# Antibody design against a lysozyme inhibitor domain

Target, a C-type lysozyme inhibitor domain-containing protein from Phormidesmis priestleyi: MFCLHLCHENTCSQGKAFVATFTQDKAKVTLLDTRQVLRMRQVRSGSGIQYVNAGYHLFSKGKEARIEINNKPAYENCVTP

Starting antibody Fv: VH: EVQLQQSGAELVRAGSSVKMSCKASGYIFPVHSMNWVKQRPGQGLEWIGYIFPSVGLTKYNEKFKGKTTLTVDKSSSTAYMQLRSLTSEDSAVYFCARMPTYDSDEPEDYWGQGTTLTVSS VL: DIQMTQTTSSLSASLGDRVTISCRASQDISNYLNWYQQKPDGTVKLLIYYASKLYSGVPSRFSGSGSGTDYSLTISNLEQEDIATYFCQQTLNGIDTFGGGTKLEIK

Structure prediction before any mutation:
């Protein structure tokens, strides 16, 4: 019963995946292919919602998402059911 | 409390397959990896791989690709490991475990009691 | 694959001693390194994670240090219950590797 309403499973290209849980201005992101956990804060964006932690950027819009690491694509074409 | 209860000891013939289980209880959420570890008698620990039950994503130590298949049944909170084409080298104790995630507020350390596999000729 | 080497396979020491167990990685693992204790009855417990962070409930006489490719576990004021085998584990890039283990015996 970890996250009945706020848990977002994201399946991405190349067999990658992550799970995100969101609070008001924060996201906890677990990268399933490495088991890393990222605690990210929301920043305002004109084209959807962005979350950041150092070199990690999560871009989220609707049921689609992607993650960049140091401004390079890392998790692409991610979708949530 | 978190508990990992593994299936009982197995005695099997070389060339066959075996499937062992690890039943989790105490509150299991599908986003926590389940790891499997091998230990031959008198030897060290050897990481086999993990599965994330949420999407079924697996990662394997290259040595164990082709030998092992990790699966899960989310409805019963049970992880499974199948070993195929068994040889005497597969005789070992096998553990399931939840291990620390990177940068975690609450690192995990939960181990099953181990399943002893003996492969006979 | 990243190889983890614990050069010392067994070590004898006296109660009250301070011992250091070393672990070397074949490449920089950026502190993604854990230390585990396996008691003679086979039970395995986490001692240290992320190279130097002490796991909850672990006595403070255990400490971890190191960076890059070279890491160490230090046990001060050895006690009888510290008879065990100690394993390092790297967790970089989602593929784990254990060191070969160091068996600690108390004279």
């Amino acid at each position: 019963m970890f996250c009945l309403h706020l848990c977002h499973e994201n399946t991405c290209s190349q067999g990658k995946a992550f799970v995100a849980t969101f609070t008001q201005d924060k996201a906890k992101v677990t990268l399933l292919d490495t088991r890393q956990v990222l605690r990210m804060r929301q920043v305002r964006s004109g084209s959807g919602i962005q979350y950041v932690n150092a070199g990690y950027h999560l871009f989220s819009k609707g049921k689609e998402a992607r993650i960049e690491i140091n401004n390079k694509p890392a998790y692409e074409n991610c979708v949530t059911p | 409390e978190v508990q990992l209860q593994q299936s009982g000891a197995e005695l099997v013939r070389a060339g066959s397959s075996v499937k062992m289980s690890c039943k989790a209880s105490g509150y299991i959420f599908p986003v926590h990896s389940m790891n499997w570890v091998k230990q031959r008698p008198g030897q060290g620990l050897e990481w086999i791989g993990y599965i994330f039950p949420s999407v079924g994503l697996t990662k394997y130590n290259e040595k164990f690709k082709g030998k092992t298949t990790l699966t899960v049944d989310k409805s019963s909170s049970t992880a499974y490991m199948q070993l195929r084409s068994l040889t005497s080298e597969d005789s070992a104790v096998y553990f399931c475990a939840r291990m620390p995630t990177y940068d975690s507020d609450e690192p995990e350390d939960y181990w099953g009691q181990g399943t002893t596999l003996t492969v006979s000729s | 694959d990243i190889q983890m080497t614990q050069t010392t396979s067994s070590l004898s020491a006296s109660l009250g001693d301070r011992v250091t167990i070393s672990c070397r990685a074949s490449q920089d693992i950026s502190n993604y390194l854990n230390w585990y204790q396996q008691k003679p009855d086979g039970t395995v417990k986490l001692l240290i994670y992320y190279a130097s962070k002490l796991y909850s409930g672990v006595p403070s006489r255990f400490s971890g240090s190191g960076s890059g490719t070279d890491y160490s576990l230090t046990i001060s004021n050895l006690e009888q219950e510290d008879i065990a085998t100690y394993f390092c584990q790297q967790t970089l890039n989602g593929i784990d590797t254990f060191g070969g283990g160091t068996k600690l015996e108390i004279k």

H: and L: mark the antibody's heavy and light chains; target residues have no prefix. Numbering is sequential along each chain.

The site spans several strands and the loop bearing L32 and D33. Initially, R35 forms a salt bridge with L:D96, hydrogen-bonds to H:N35 and lies against H:Y50 and H:F52, while R39 pairs with H:D105.

All structures and binding outcomes here are predicted, not measured. Each variant is built from and compared with the reference, the best design so far.

## 1. H:Y50, H:S54 and L:D96

What follows from Y to N at position H:50, S to V at H:54 and D to E at L:96?

The variant ranks lower. In the reference, H:Y50 hydrogen-bonds to the L32 and D33 backbone, H:S54 meets E9 and L:D96 pairs with R35. No reliable pose shows what replaces these contacts.

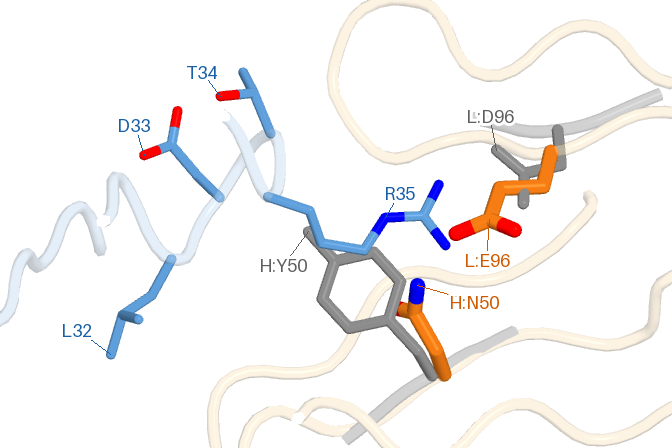
Y to N at H:50 and D to E at L:96, overlaid on the reference pose near L32–R35, with old side chains gray, new ones orange and target residues blue. Each close-up shows one of several predicted models, with close polar atoms joined by dashes; the text counts only contacts that most of the models share.

## 2. H:Y50 and H:D103

How does Y to V at position H:50 fare with D to N at H:103?

Binding is less likely, by the model. Valine lacks tyrosine's ring and hydroxyl, plausibly a greater loss than H:D103's glancing contact with V37 and R39, but the pose is uncertain.

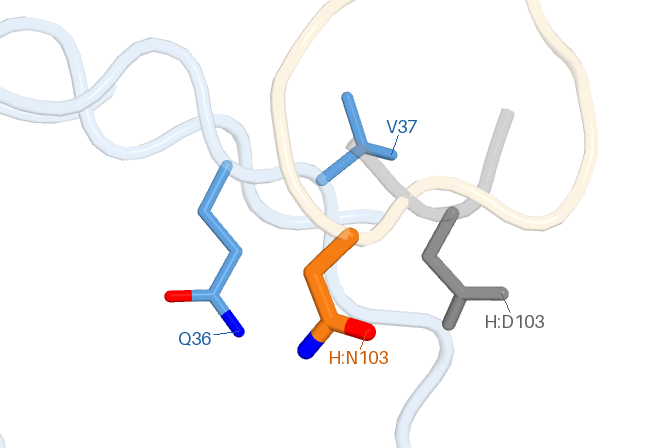
D to N at H:103, beside Q36 and V37.

## 3. H:Y50, H:S54 and L:Y32

What if Y to V at position H:50 accompanies S to M at H:54 and Y to H at L:32?

This ranks lower, again without a dependable pose. L:Y32 only grazes Q36 in the reference. Losing H:Y50 is the common suspect so far, though never isolated.

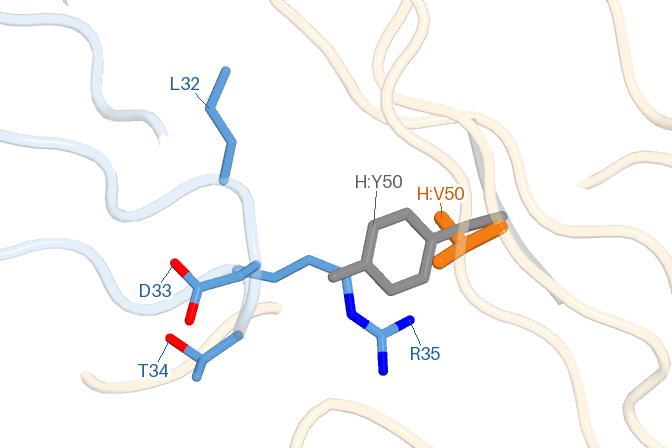
Y to V at H:50, overlaid on the reference pose near L32–R35.

## 4. H:L57

What does L to F at position H:57 do?

It ranks higher and becomes the reference. Leucine in this CDR-H2 position contacts L32; phenylalanine also reaches A17 and D33, and H:K59 gains a hydrogen bond to the D33 backbone. The broader ring probably covers this patch better.

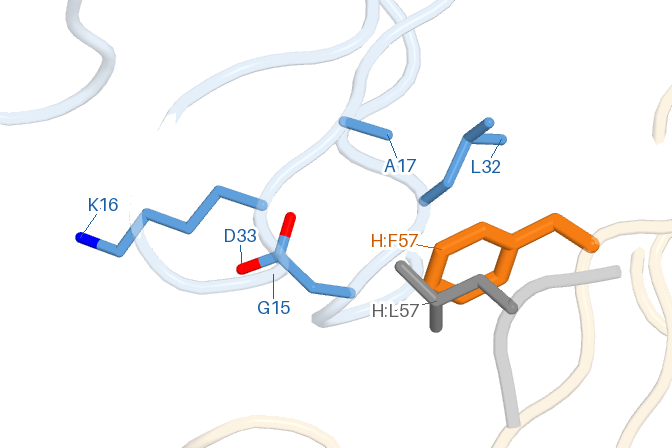
L to F at H:57, beside A17, L32 and D33.

## 5. H:I28 and H:F52

How do I to T at position H:28 and F to Y at H:52 compare?

The model rates binding more likely, and both are kept. H:28, in CDR-H1, trades F2 for M1, while the H:52 ring stays against T30, L32 and R35. These contacts leave the gain unexplained.

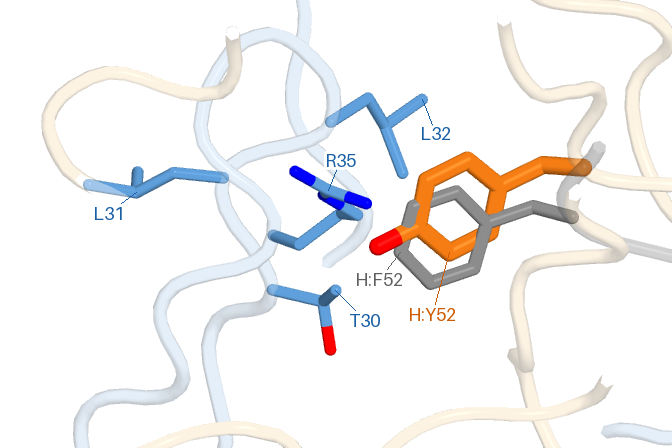
F to Y at H:52, beside T30, L32 and R35.

## 6. H:Y52 and L:G94

What about Y to W at position H:52 with G to N at L:94?

The variant ranks far lower and cannot be placed confidently. Tryptophan may crowd tyrosine's spot against T30, L32 and R35, or asparagine may disturb the hydrogen bond between the L:G94 backbone and R35.

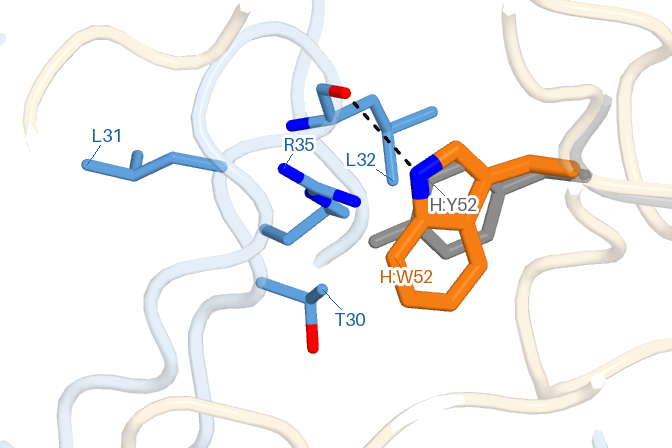
Y to W at H:52, beside T30, L32 and R35.

## 7. H:F29, H:S54 and H:P100

What comes of F to S at position H:29, S to G at H:54 and P to N at H:100?

The combination ranks higher and is carried forward. H:29 leaves F2, H:G54 now brushes E9, and H:100 still lacks a stable contact. Elsewhere, H:P30 gains C7, the H:V55 backbone hydrogen-bonds to E9, and H:T101 moves from V37 to R35. The benefit may come indirectly, from loops settling differently.

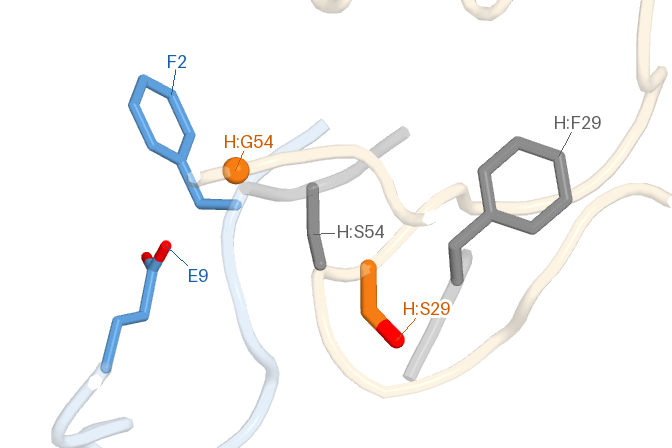
F to S at H:29 and S to G at H:54, with F2 and E9.

## 8. H:P30, H:G54 and H:Y102

Where do P to A at position H:30, G to A at H:54 and Y to R at H:102 lead?

To a lower rank. Alanine gives up proline's packing on C3, C7 and E9, and both H:54's touch on E9 and H:V55's hydrogen bond disappear. Arginine keeps Q36 but loses V37.

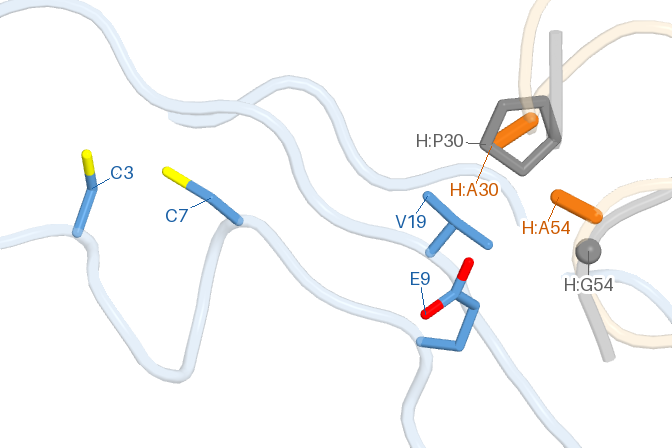
P to A at H:30 and G to A at H:54, with C3, C7 and E9.

## 9. L:G94 and L:I95

What happens with G to L at position L:94 and I to L at L:95?

Predicted binding becomes less likely. In CDR-L3, light contacts with D33–R35 give way to L:L94 resting on T34. H:Y102 gains a hydrogen bond to R35, apparently too little to offset losing H:K59's bond to D33 and H:T101's packing on R35.

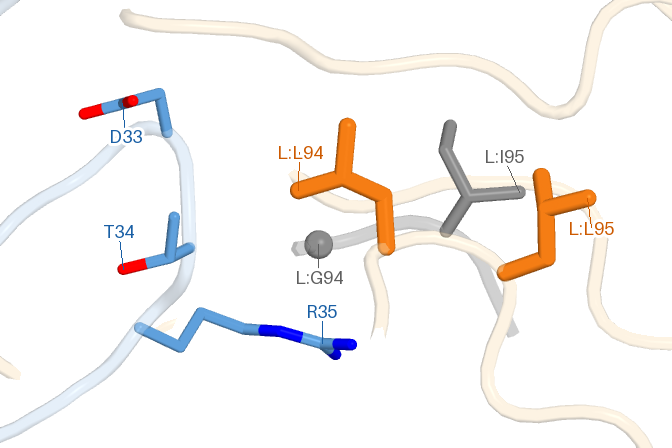
G to L at L:94 and I to L at L:95, beside D33–R35.

## 10. H:P30 and H:V31

How does P to W at position H:30 fare with V to Q at H:31?

The pair ranks lower. Tryptophan keeps C7 and reaches V19 but loses C3 and E9. Glutamine only skims the surface, whereas valine sits against V19 and T30. H:V55's bond to E9 also goes. Compact nonpolar residues seem to fit better.

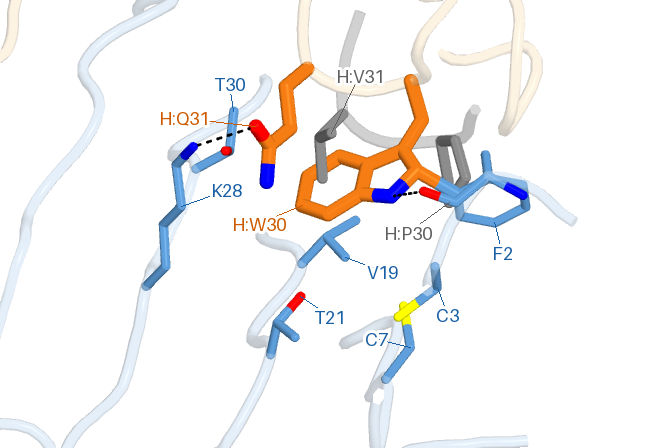
P to W at H:30 and V to Q at H:31, with C3, C7, V19 and T30.

## 11. H:Y50 and H:T101

What results from Y to R at position H:50 and T to R at H:101?

By the model, binding is far less likely. The pose shifts and both positions leave R35: H:R50 grazes G15, while H:R101 hydrogen-bonds to Q14 near positive K16. H:N35 and H:Y52 lose R35 too, suggesting that added positive charge repels it.

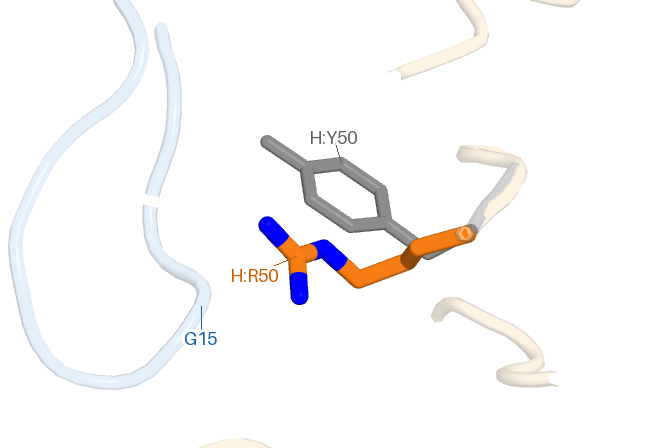
Y to R at H:50 near G15, with the old binder overlaid on the new pose.

## 12. H:F57 and L:D96

What is the effect of F to I at position H:57 with D to G at L:96?

The design ranks far lower. Isoleucine contacts K16 and A17 but abandons L32 and D33, and glycine cannot form the R35 salt bridge. New hydrogen bonds from H:S33 and H:T101 to R35 apparently cannot compensate.

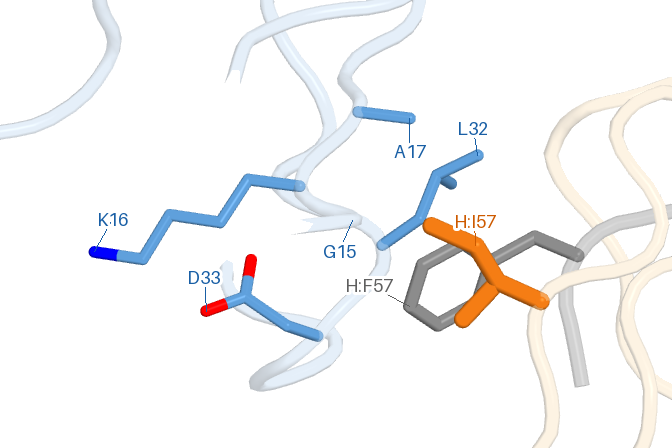
F to I at H:57, beside K16, A17, L32 and D33.

## 13. H:K59, H:D105 and L:Y32

What about K to S at position H:59, D to S at H:105 and Y to F at L:32?

This variant ranks lower. The short, neutral serines lose the D33 backbone bond and the R39 salt bridge, and L:32 no longer brushes Q36. These losses seem to outweigh new hydrogen bonds to R35.

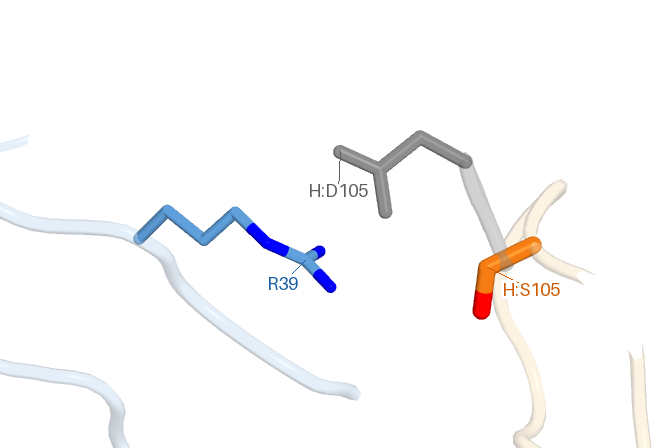
D to S at H:105, beside R39.

## 14. H:Y50, H:T101 and H:Y102

How do Y to E at position H:50, T to V at H:101 and Y to H at H:102 fare?

They make modelled binding less likely. Glutamate pairs with R35 but forfeits tyrosine's bonds to the target backbone. Histidine moves from Q36 and V37 to R35, which loses H:101, H:N35 and H:Y52. An extra salt bridge seemingly cannot replace that network.

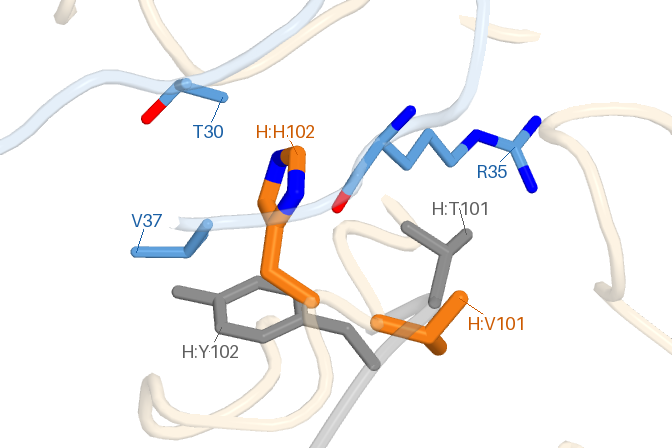
Y to H at H:102 and T to V at H:101 near T30, R35 and V37, with the old binder overlaid on the new pose.

## 15. H:V55

What does V to N at position H:55 do?

It ranks lower. Valine's packing and backbone hydrogen bond with E9 give way to faint contacts with E9, A17 and L32. Its branched, nonpolar side chain probably helps position the backbone.

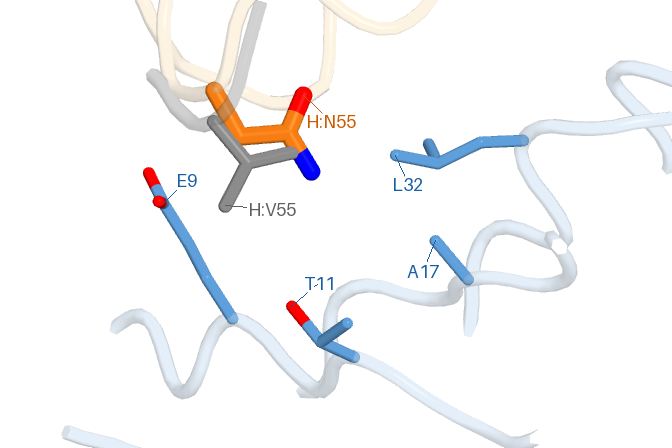
V to N at H:55, beside E9, A17 and L32.

## 16. H:S104 and H:E106

What follows from S to D at position H:104 and E to T at H:106?

The rank is about unchanged, and the reference stays. Neither residue at H:104 holds a contact. Threonine loses glutamate's salt bridges with K28 and R39, so these may be dispensable, unless the added aspartate compensates.

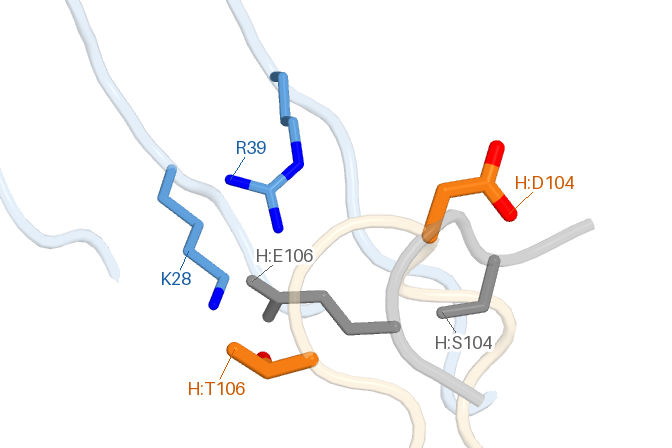
S to D at H:104 and E to T at H:106, with K28 and R39.

## The resulting design

Variant 7 is best overall, includes the replacements from variants 4 and 5, and ranks far higher than the start.

Its sequence: VH: EVQLQQSGAELVRAGSSVKMSCKASGYTSPVHSMNWVKQRPGQGLEWIGYIYPGVGFTKYNEKFKGKTTLTVDKSSSTAYMQLRSLTSEDSAVYFCARMNTYDSDEPEDYWGQGTTLTVSS VL: DIQMTQTTSSLSASLGDRVTISCRASQDISNYLNWYQQKPDGTVKLLIYYASKLYSGVPSRFSGSGSGTDYSLTISNLEQEDIATYFCQQTLNGIDTFGGGTKLEIK

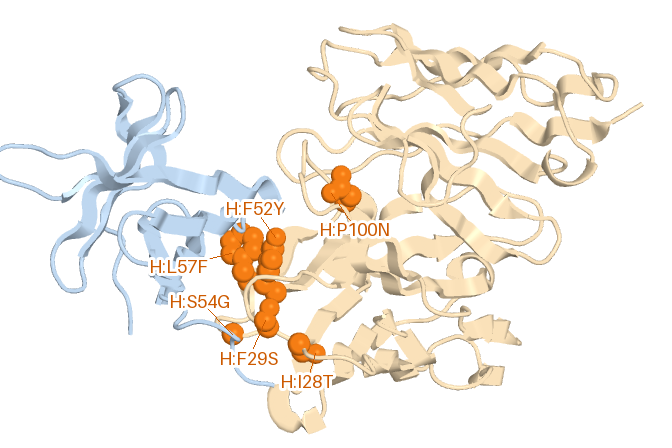
The final complex, target pale blue and binder pale orange, with side chains that differ from the start as orange spheres.

## What this target wants

The predictions favor surrounding R35 with acidic L:D96, hydrogen-bonding H:N35 and tyrosines at H:50 and H:52. Along the L32–D33 loop, they favor phenylalanine at H:57, with H:Y50 and H:K59 bonding to the target backbone. Compact nonpolar H:P30, H:V31 and H:V55 cover the surface around E9 and V19, while H:Y102 rests on Q36 and V37 and acidic H:D105 meets R39.

The predictions disfavor asparagine at H:55. Less certainly, since these replacements come in combinations, they argue against tryptophan at H:30 or H:52, larger residues at L:94, added positive charge near R35, and giving up H:Y50 or L:D96.